# Minibinder design against a ChrR-like cupin domain

The target is a ChrR-like cupin domain-containing protein from a Planctomycetota bacterium.

Target sequence: MDLPDVDWKTTSWPGVRLAFLADRDDGSACVLIDMAPGVSYPEHRHRGVEEVLVVRGSYSDDGGEHLAGSFQRNEADTSHHPVAGPDGALLLAWSDQGIEVLEDSAPTADSVAGAADGE

Starting minibinder: QDIEEFFKGATLEQWVALLILAYKKSGDPDEAIKGLRELAENIRNGSFSEEFKEILSELSDEEIREIIKSF

Here is the predicted structure of the unmutated complex.
């Protein structure tokens, strides 16, 4: 079951959906991220501080496994490659300046703005 | 009240869904972002903010029950 009244947008990354709850002119955003079981979010660098609440499921990165109810703070210029756990991951993120995708693949036309373009 | 007792037992996902719906009814995205950040703080601290009660007052009992049924 999806969260009600959320405008989910598909991305060029299989099994990853995004919903922007806020997207501001100063570059900050509040976004929901839905990752199907076992899928990865592209490796990325944080342009500013990002804070993440795990709402459902789990994800793993170099910092370990992050379970539902846990909260992570990612400082500017850090990078990670999140992978959803066996039950998927529903994440809520507050991002000061967005991310820079580090993978060397071109996204499709329905990619999330700015984050998916050929980086 | 019955609603207050429910909120003490609500799951994280139910809380997130209720706050998103209340924010959309209010039309104030800054309040929604603040409310969601407060929820994260309350989970870490094990507390319950009166601020959630005010935000959720925008919702009827029926709307709350519909969200609960979704999960």
């Amino acid at each position: 079951m999806d969260l009600p009244d959320v405008d989910w947008k598909t991305t060029s990354w299989p099994g990853v959906r995004l919903a922007f709850l806020a997207d501001r002119d100063d570059g900050s955003a509040c976004v929901l991220i839905d990752m199907a079981p076992g899928v990865s979010y592209p490796e990325h660098r944080h342009r500013g501080v990002e804070e993440v609440l795990v709402v459902r499921g789990s994800y793993s990165d170099d910092g370990g496994e992050h379970l539902a109810g846990s909260f992570q703070r990612n400082e500017a210029d850090t990078s990670h490659h999140p992978v959803a756990g066996p039950d998927g991951a529903l994440l809520l993120a507050w991002s000061d300046q967005g991310i820079e995708v580090l993978e060397d693949s071109a996204p499709t036309a329905d990619s999330v703005a700015g984050a998916a373009d050929g980086e | 009240q019955d609603i207050e007792e429910f909120f003490k037992g609500a799951t994280l996902e139910q809380w997130v869904a209720l706050l998103i719906l209340a924010y959309k009814k209010s039309g104030d995205p800054d309040e929604a972002i603040k409310g969601l950040r407060e929820l994260a703080e309350n989970i870490r601290n094990g507390s319950f903010s009166e601020e959630f009660k005010e935000i959720l007052s925008e919702l009827s009992d029926e709307e709350i029950r519909e969200i609960i049924k979704s999960f």

All structures and outcomes here are computed, with each change judged from a predicted complex rather than a measurement.

## The sheet face and the N-terminal loop

The first mutant has methionine in place of Leu12, arginine in place of Asp30 and glutamine in place of Ala40. It is level with the starting design by the score. Met12 keeps target Val55 and adds Leu53 and Gly69, while Gln40 trades target Phe71 for Leu53 and a hydrogen bond to the Gly69 backbone. Arg30 packs on target Trp94 but puts a like charge beside Arg24, formerly a salt-bridge partner. The pose shifts, and binder Arg37 loses its bridge to target Glu51, so gains and losses may cancel.

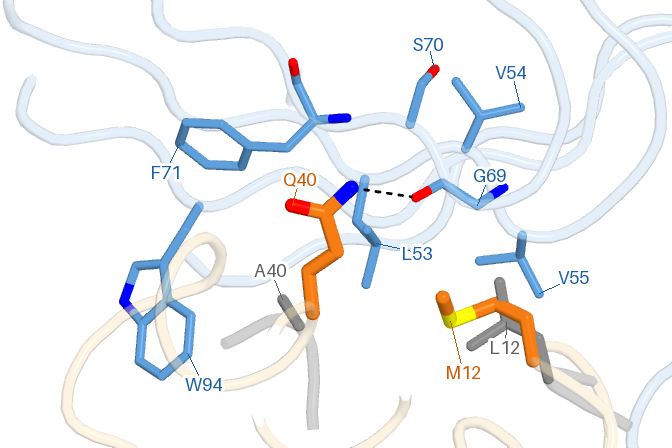
Methionine at 12 and glutamine at 40 near target Leu53, Val55, Gly69 and Phe71, with old side chains gray, new ones orange and target residues blue. Here and below, any dashes link polar atoms that lie close in one sampled model; the discussion ignores those that don't recur across predictions.

With tyrosine in place of Ile20 and isoleucine in place of Tyr23, the design is disfavored by the calculation. In the incumbent, still the starting design, Ile20 rests on target Leu3 and Val6, and Tyr23 hydrogen-bonds to the backbone of target Leu21. The mutant has no reliable placement. Isoleucine cannot make that bond, and a ring at 20 may crowd the loop.

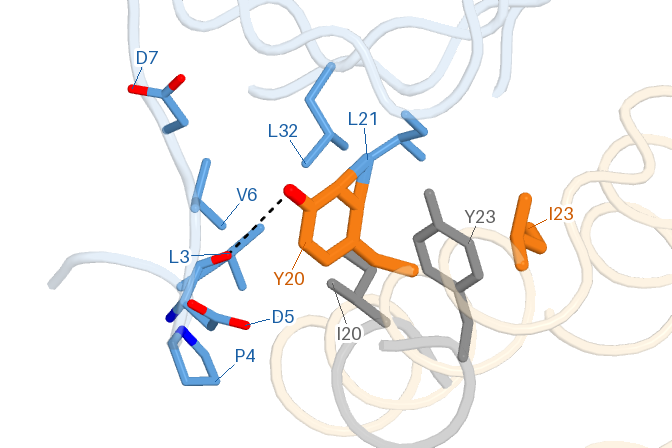
Tyrosine at 20 and isoleucine at 23 beside target Leu3, Val6 and Leu21.

Isoleucine in place of Arg37, together with tyrosine in place of both Ala40 and Phe71, comes out behind in the prediction. Arg37 pairs with target Glu51 and lies against Trp94, Ala40 meets the target's Phe71, and the binder's own Phe71 covers target Leu3. No dependable complex emerges, perhaps because a charge pair disappears as bulk is added nearby.

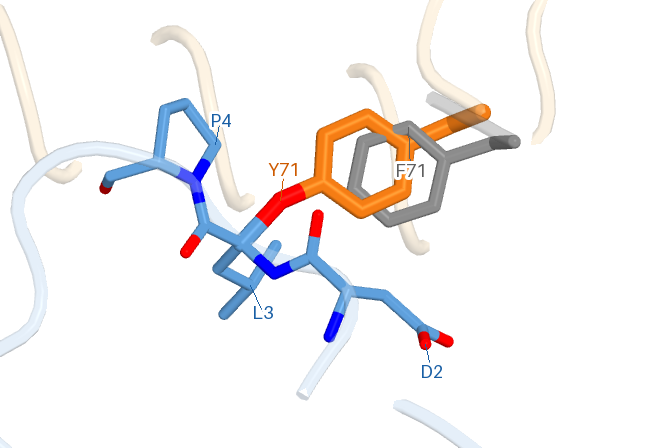
Tyrosine at binder position 71 next to target Asp2, Leu3 and Pro4.

The next mutant carries isoleucine in place of Leu12, leucine in place of Ile67 and tyrosine in place of Phe71. It is inferior by the score, and its docking is uncertain. The original residues touch target Val55, Pro4 and Leu3, respectively. Such conservative changes offer no obvious explanation, though branching or an added hydroxyl could disturb close nonpolar packing.

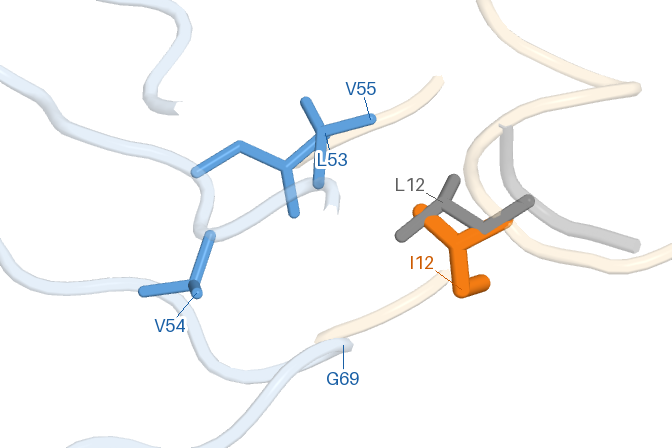
Isoleucine at 12 facing target Leu53, Val54, Val55 and Gly69.

Valine in place of Ile43 with phenylalanine in place of Ile67 ties with the incumbent in the prediction. Val43 settles against target Gly69, which isoleucine only grazes, and Phe67 retains the contact with target Pro4. Binder Glu13 also reaches target Leu90. Both sites seem to allow some variety in nonpolar shape, but neither change is kept.

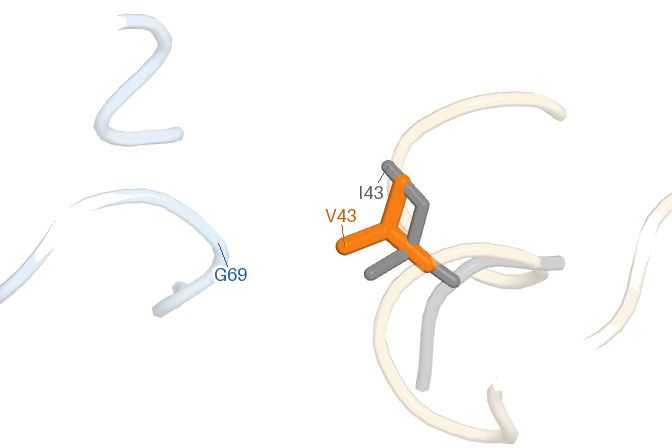
Valine at 43 beside target Gly69.

The calculation disfavors aspartate in place of Glu13, valine in place of Ala17 and alanine in place of Ser70. In the incumbent, Glu13 forms a salt bridge with target Arg56, Ala17 sits against target Pro4, and Ser70 just brushes target Met1. The mutant's position is unresolved. Aspartate preserves the charge, so crowding by valine at 17 is a plausible, unproven cause.

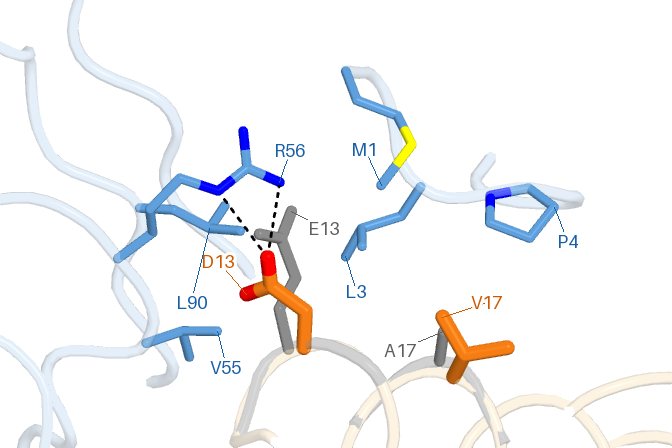
Aspartate at 13 and valine at 17 near target Pro4, Val55 and Arg56.

A mutant with asparagine in place of Ala17, phenylalanine in place of Arg37 and valine in place of Phe71 comes out behind. It lacks a trustworthy model of the complex. It enlarges the residue facing target Pro4, gives up the charge paired with target Glu51 and shrinks the cover over target Leu3, any of which could matter.

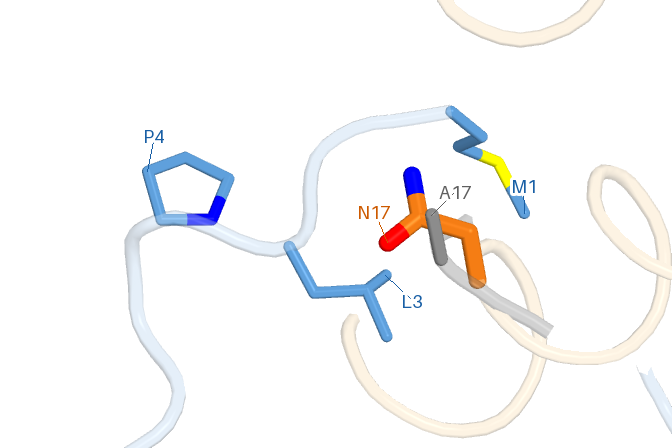
Asparagine at 17 next to target Met1, Leu3 and Pro4.

Proline in place of Ile67, lysine in place of Ser70 and histidine in place of Phe71 make the design inferior by the score. The incumbent's residues here lie along target Pro4, Met1 and Leu3, whereas the mutant finds no clear binding mode. Proline may break the fifth helix, and the more polar replacements probably suit this nonpolar stretch poorly.

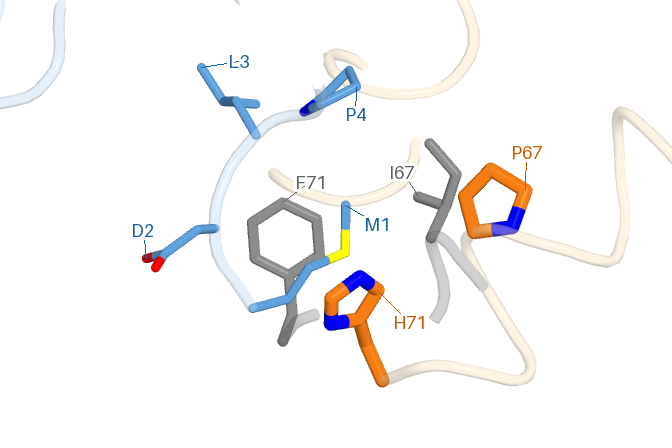
Histidine at 71 and proline at 67 along target Met1 through Pro4.

## Around Trp94 and Val55

Arginine in place of Leu21, phenylalanine in place of Leu36 and glutamine in place of Arg44 are together favored by the calculation. Arg21 turns a marginal contact with target Asp5 into a salt bridge. Phe36 keeps leucine's partners, target Leu92 and Trp94, and extends to target Leu21 and Cys30, while Gln44 stays on target Phe71. Fuller coverage of the sheet and the new charge pair could both contribute. This mutant becomes the incumbent.

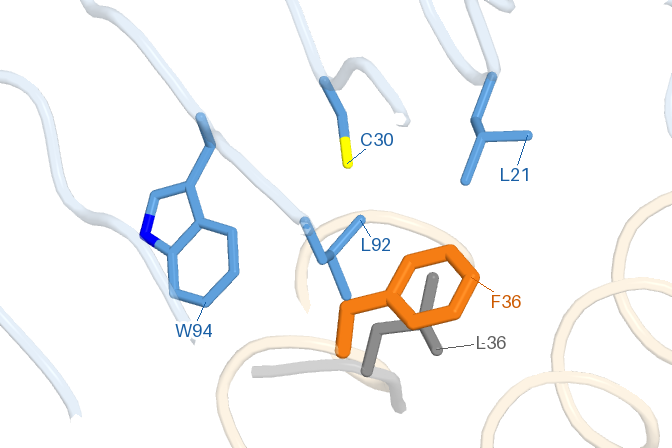
Phenylalanine at 36 among target Leu21, Cys30, Leu92 and Trp94.

With phenylalanine in place of Leu12 and valine in place of both Pro29 and Phe36, the design comes out far behind. It cannot be placed with confidence. Leu12 packs on target Val55 and Pro29 on target Ala22, and both replacements alter those shapes. Valine at 36 is also probably too short to span the patch around target Leu92 and Trp94.

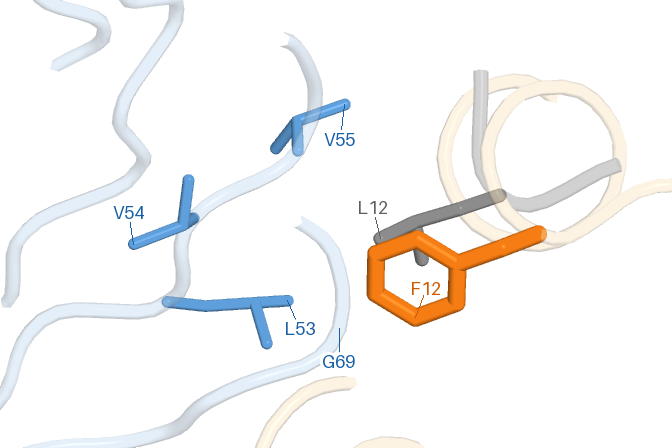
Phenylalanine at 12 facing target Leu53, Val55 and Gly69.

Aspartate in place of Glu13, valine in place of Ile43 and arginine in place of Gln44 leave the score about even. Asp13 loses target Val55 but keeps the Arg56 salt bridge, showing that the shorter acid can serve. Val43 packs on target Leu53 and Gly69, and Arg44 meets target Phe71 as glutamine does. The incumbent stands.

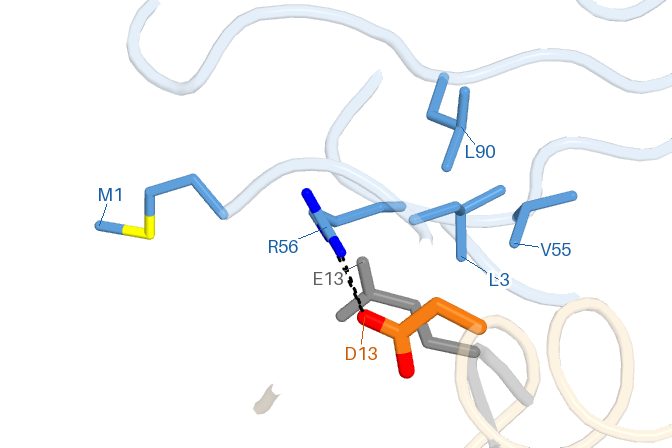
Aspartate at 13 near target Val55, Arg56 and Leu90.

The calculation strongly disfavors serine in place of Glu13, lysine in place of Arg21 and phenylalanine in place of Arg37. These positions form salt bridges with target Arg56, Asp5 and Glu51, respectively, and only lysine preserves the needed charge. Losing that complementarity may explain why no convincing complex is predicted.

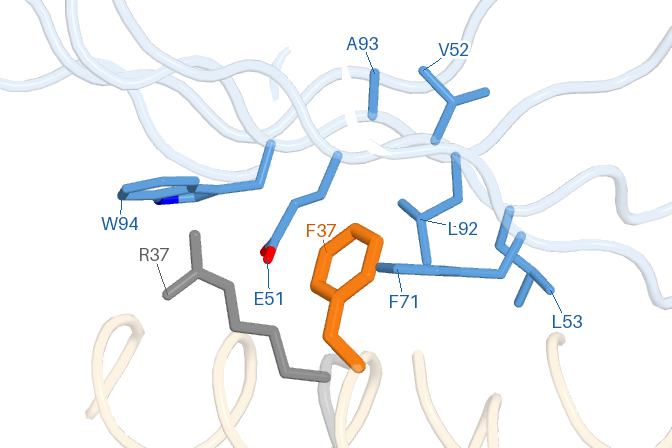
Phenylalanine at 37 near target Glu51, Phe71 and Trp94.

Another mutant has phenylalanine in place of both Leu12 and Arg37, plus leucine in place of Ala40. It is far inferior by the score, with no settled orientation. It adds bulk against target Val55 and where Ala40 meets target Leu53 and Phe71, and removes the partner of target Glu51. Extra hydrophobic surface does not appear to make up for that charge pair.

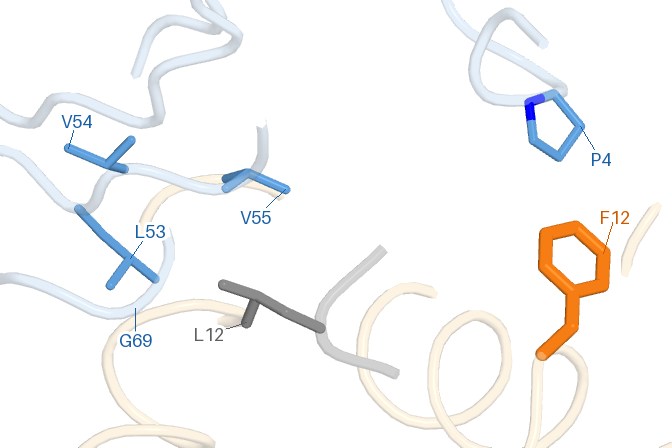
Phenylalanine at 12 near target Leu53 and Val55, with the mutant laid onto the incumbent's pose.

Methionine in place of Leu12, glutamate in place of Arg21 and alanine in place of Arg37 come out well behind, and the predicted arrangement is unreliable. Methionine was accommodated on target Val55 earlier, so suspicion falls on the charges. Glu21 would present an acid to target Asp5, and Ala37 cannot pair with target Glu51.

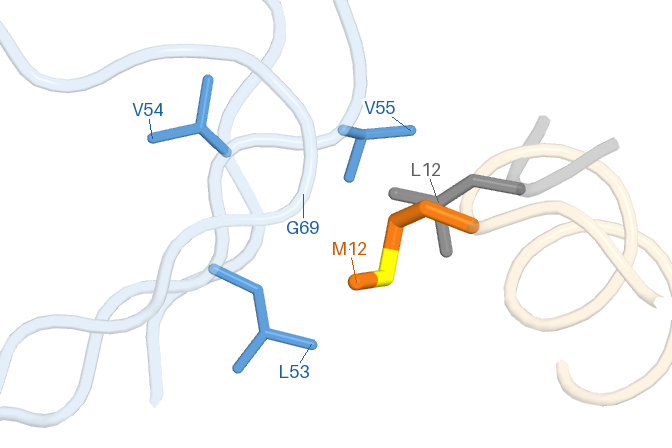
Methionine at 12 beside target Leu53, Val55 and Gly69.

The combination of glutamine in place of Glu13, tryptophan in place of Val16 and valine in place of Phe36 is heavily disfavored by the calculation. No credible docking remains. Glutamine removes the charge facing target Arg56, tryptophan may not fit where Val16 meets target Val55, and valine withdraws the ring from target Leu92 and Trp94.

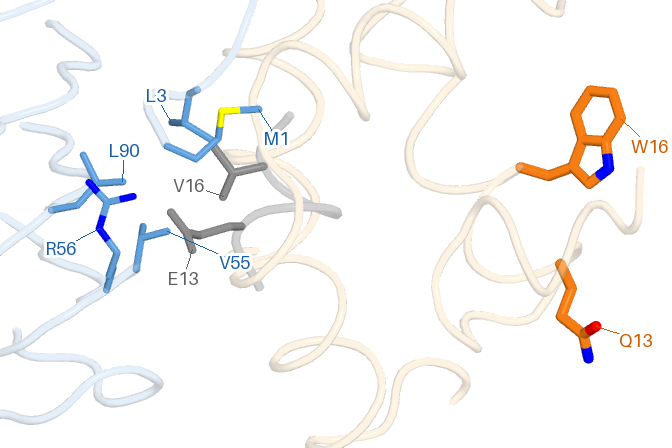
Glutamine at 13 and tryptophan at 16 near target Leu3, Val55 and Arg56, with the mutant laid onto the incumbent's pose.

## The rim and the binder's outer surface

With glutamine in place of Ile33, valine in place of Ala40 and lysine in place of Glu41, the mutant comes out ahead in the prediction. Gln33 leaves target Ala22 and Cys30 to hydrogen-bond with Arg24 and pack on Trp94, a mixed setting that plausibly suits an amide. Val40 keeps target Phe71 but not Leu53, and position 41 has no persistent contact either way. Nearby, binder Pro29 gains target Arg24, Val16 gains Leu92, Phe36 exchanges Leu21 for Glu51, and Arg37 leaves Trp94. All three changes carry forward.

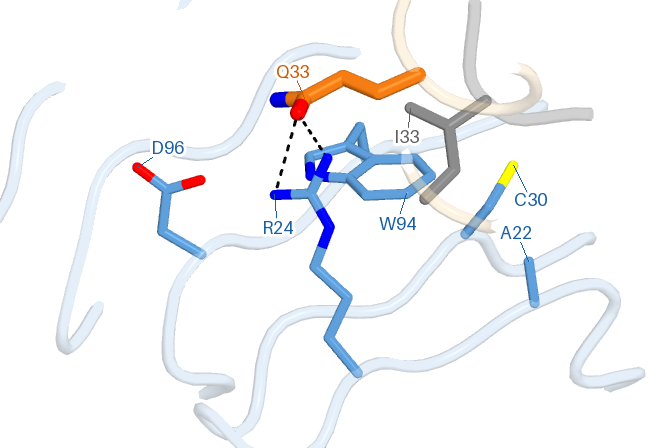
Glutamine at 33 near target Ala22, Arg24, Cys30 and Trp94.

Leucine in place of Phe6, methionine in place of Tyr23 and arginine in place of Glu66 prove superior by the score. None of the replaced residues holds a lasting target contact in the incumbent, Tyr23 having lost its early hydrogen bond. Met23 now packs on target Leu21 and Cys30, and Arg66 forms a salt bridge with target Asp5, while Leu6 stays off the interface. Binder Ile20 gains target Leu32, Phe36 trades Leu53 for Ala93, and Val16 loses Leu92. The new packing and charge pair are likely contributors, and this is the new incumbent.

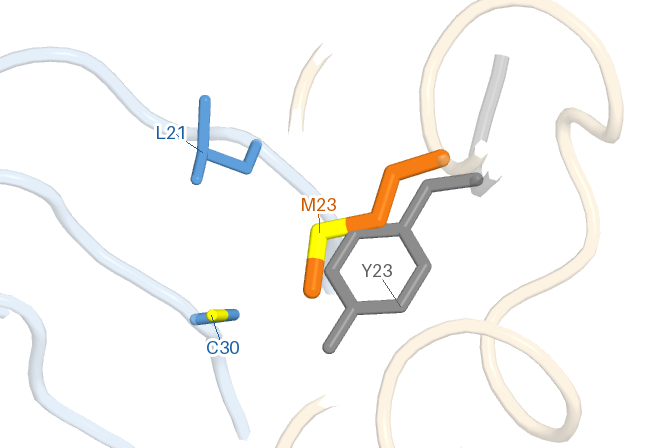
Methionine at 23 beside target Leu21 and Cys30.

Serine in place of Asp2 with lysine in place of Glu62 is favored by the calculation, and both changes are kept. Neither position touches the target consistently before or after, so contacts do not explain the gain. A less negative binder may simply suit this acidic target.

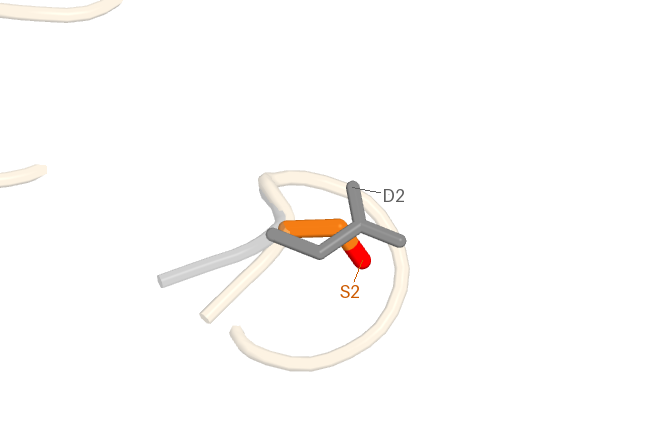
Serine at 2, with no target residue close enough to be drawn.

## What the target asks of a binder

That last mutant is the best design overall, far ahead of the start in the prediction and with a confidently modelled interface.

Its sequence: QSIEELFKGATLEQWVALLIRAMKKSGDPDEAQKGFRELVKNIQNGSFSEEFKEILSELSDKEIRRIIKSF

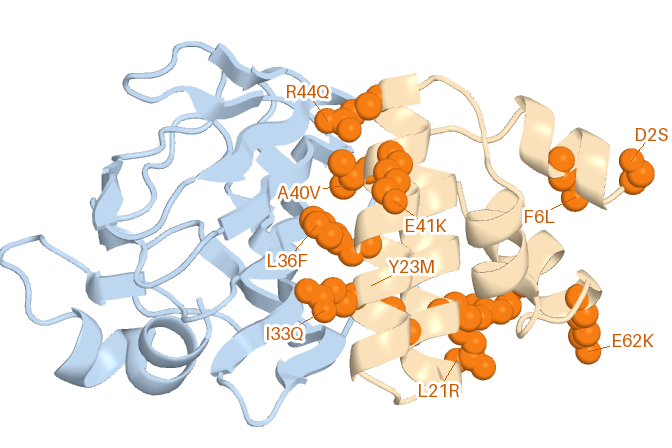
The final complex, with the target pale blue, the binder pale orange and side chains that differ from the start as orange spheres.

The predictions favor a nonpolar center over the target's sheet. Binder Phe36 covers target Phe71, Leu92 and Trp94, and Met23 covers target Leu21 and Cys30. Aliphatic residues fill in around them: Leu12 and Val16 on target Val55, Ile20 on Val6, Leu21 and Leu32, Leu39 on Leu53, Val40 on Phe71, and Ile43 on Gly69. A small Ala17 and the binder's Phe71 hold the N-terminal loop at target Pro4 and Leu3.

At the rim, they favor matched polar groups: an acid at 13 for target Arg56, Asp30 and Gln33 for target Arg24, Arg37 for target Glu51, and Arg66 and Lys24 for the side chain and backbone of target Asp5. Arg21 is retained, although its bridge to Asp5 is not among the final contacts. Fewer acids on the binder's outer surface also appear helpful.

The predictions argue against replacing Arg37 or binder Phe71, enlarging Ala17, putting rings at 12, 16 or 20, shrinking 36 to valine, removing the acid at 13, or presenting an acid to target Asp5. Every mutant carries several changes, so these are patterns across combinations, and no single change's effect on predicted binding is isolated.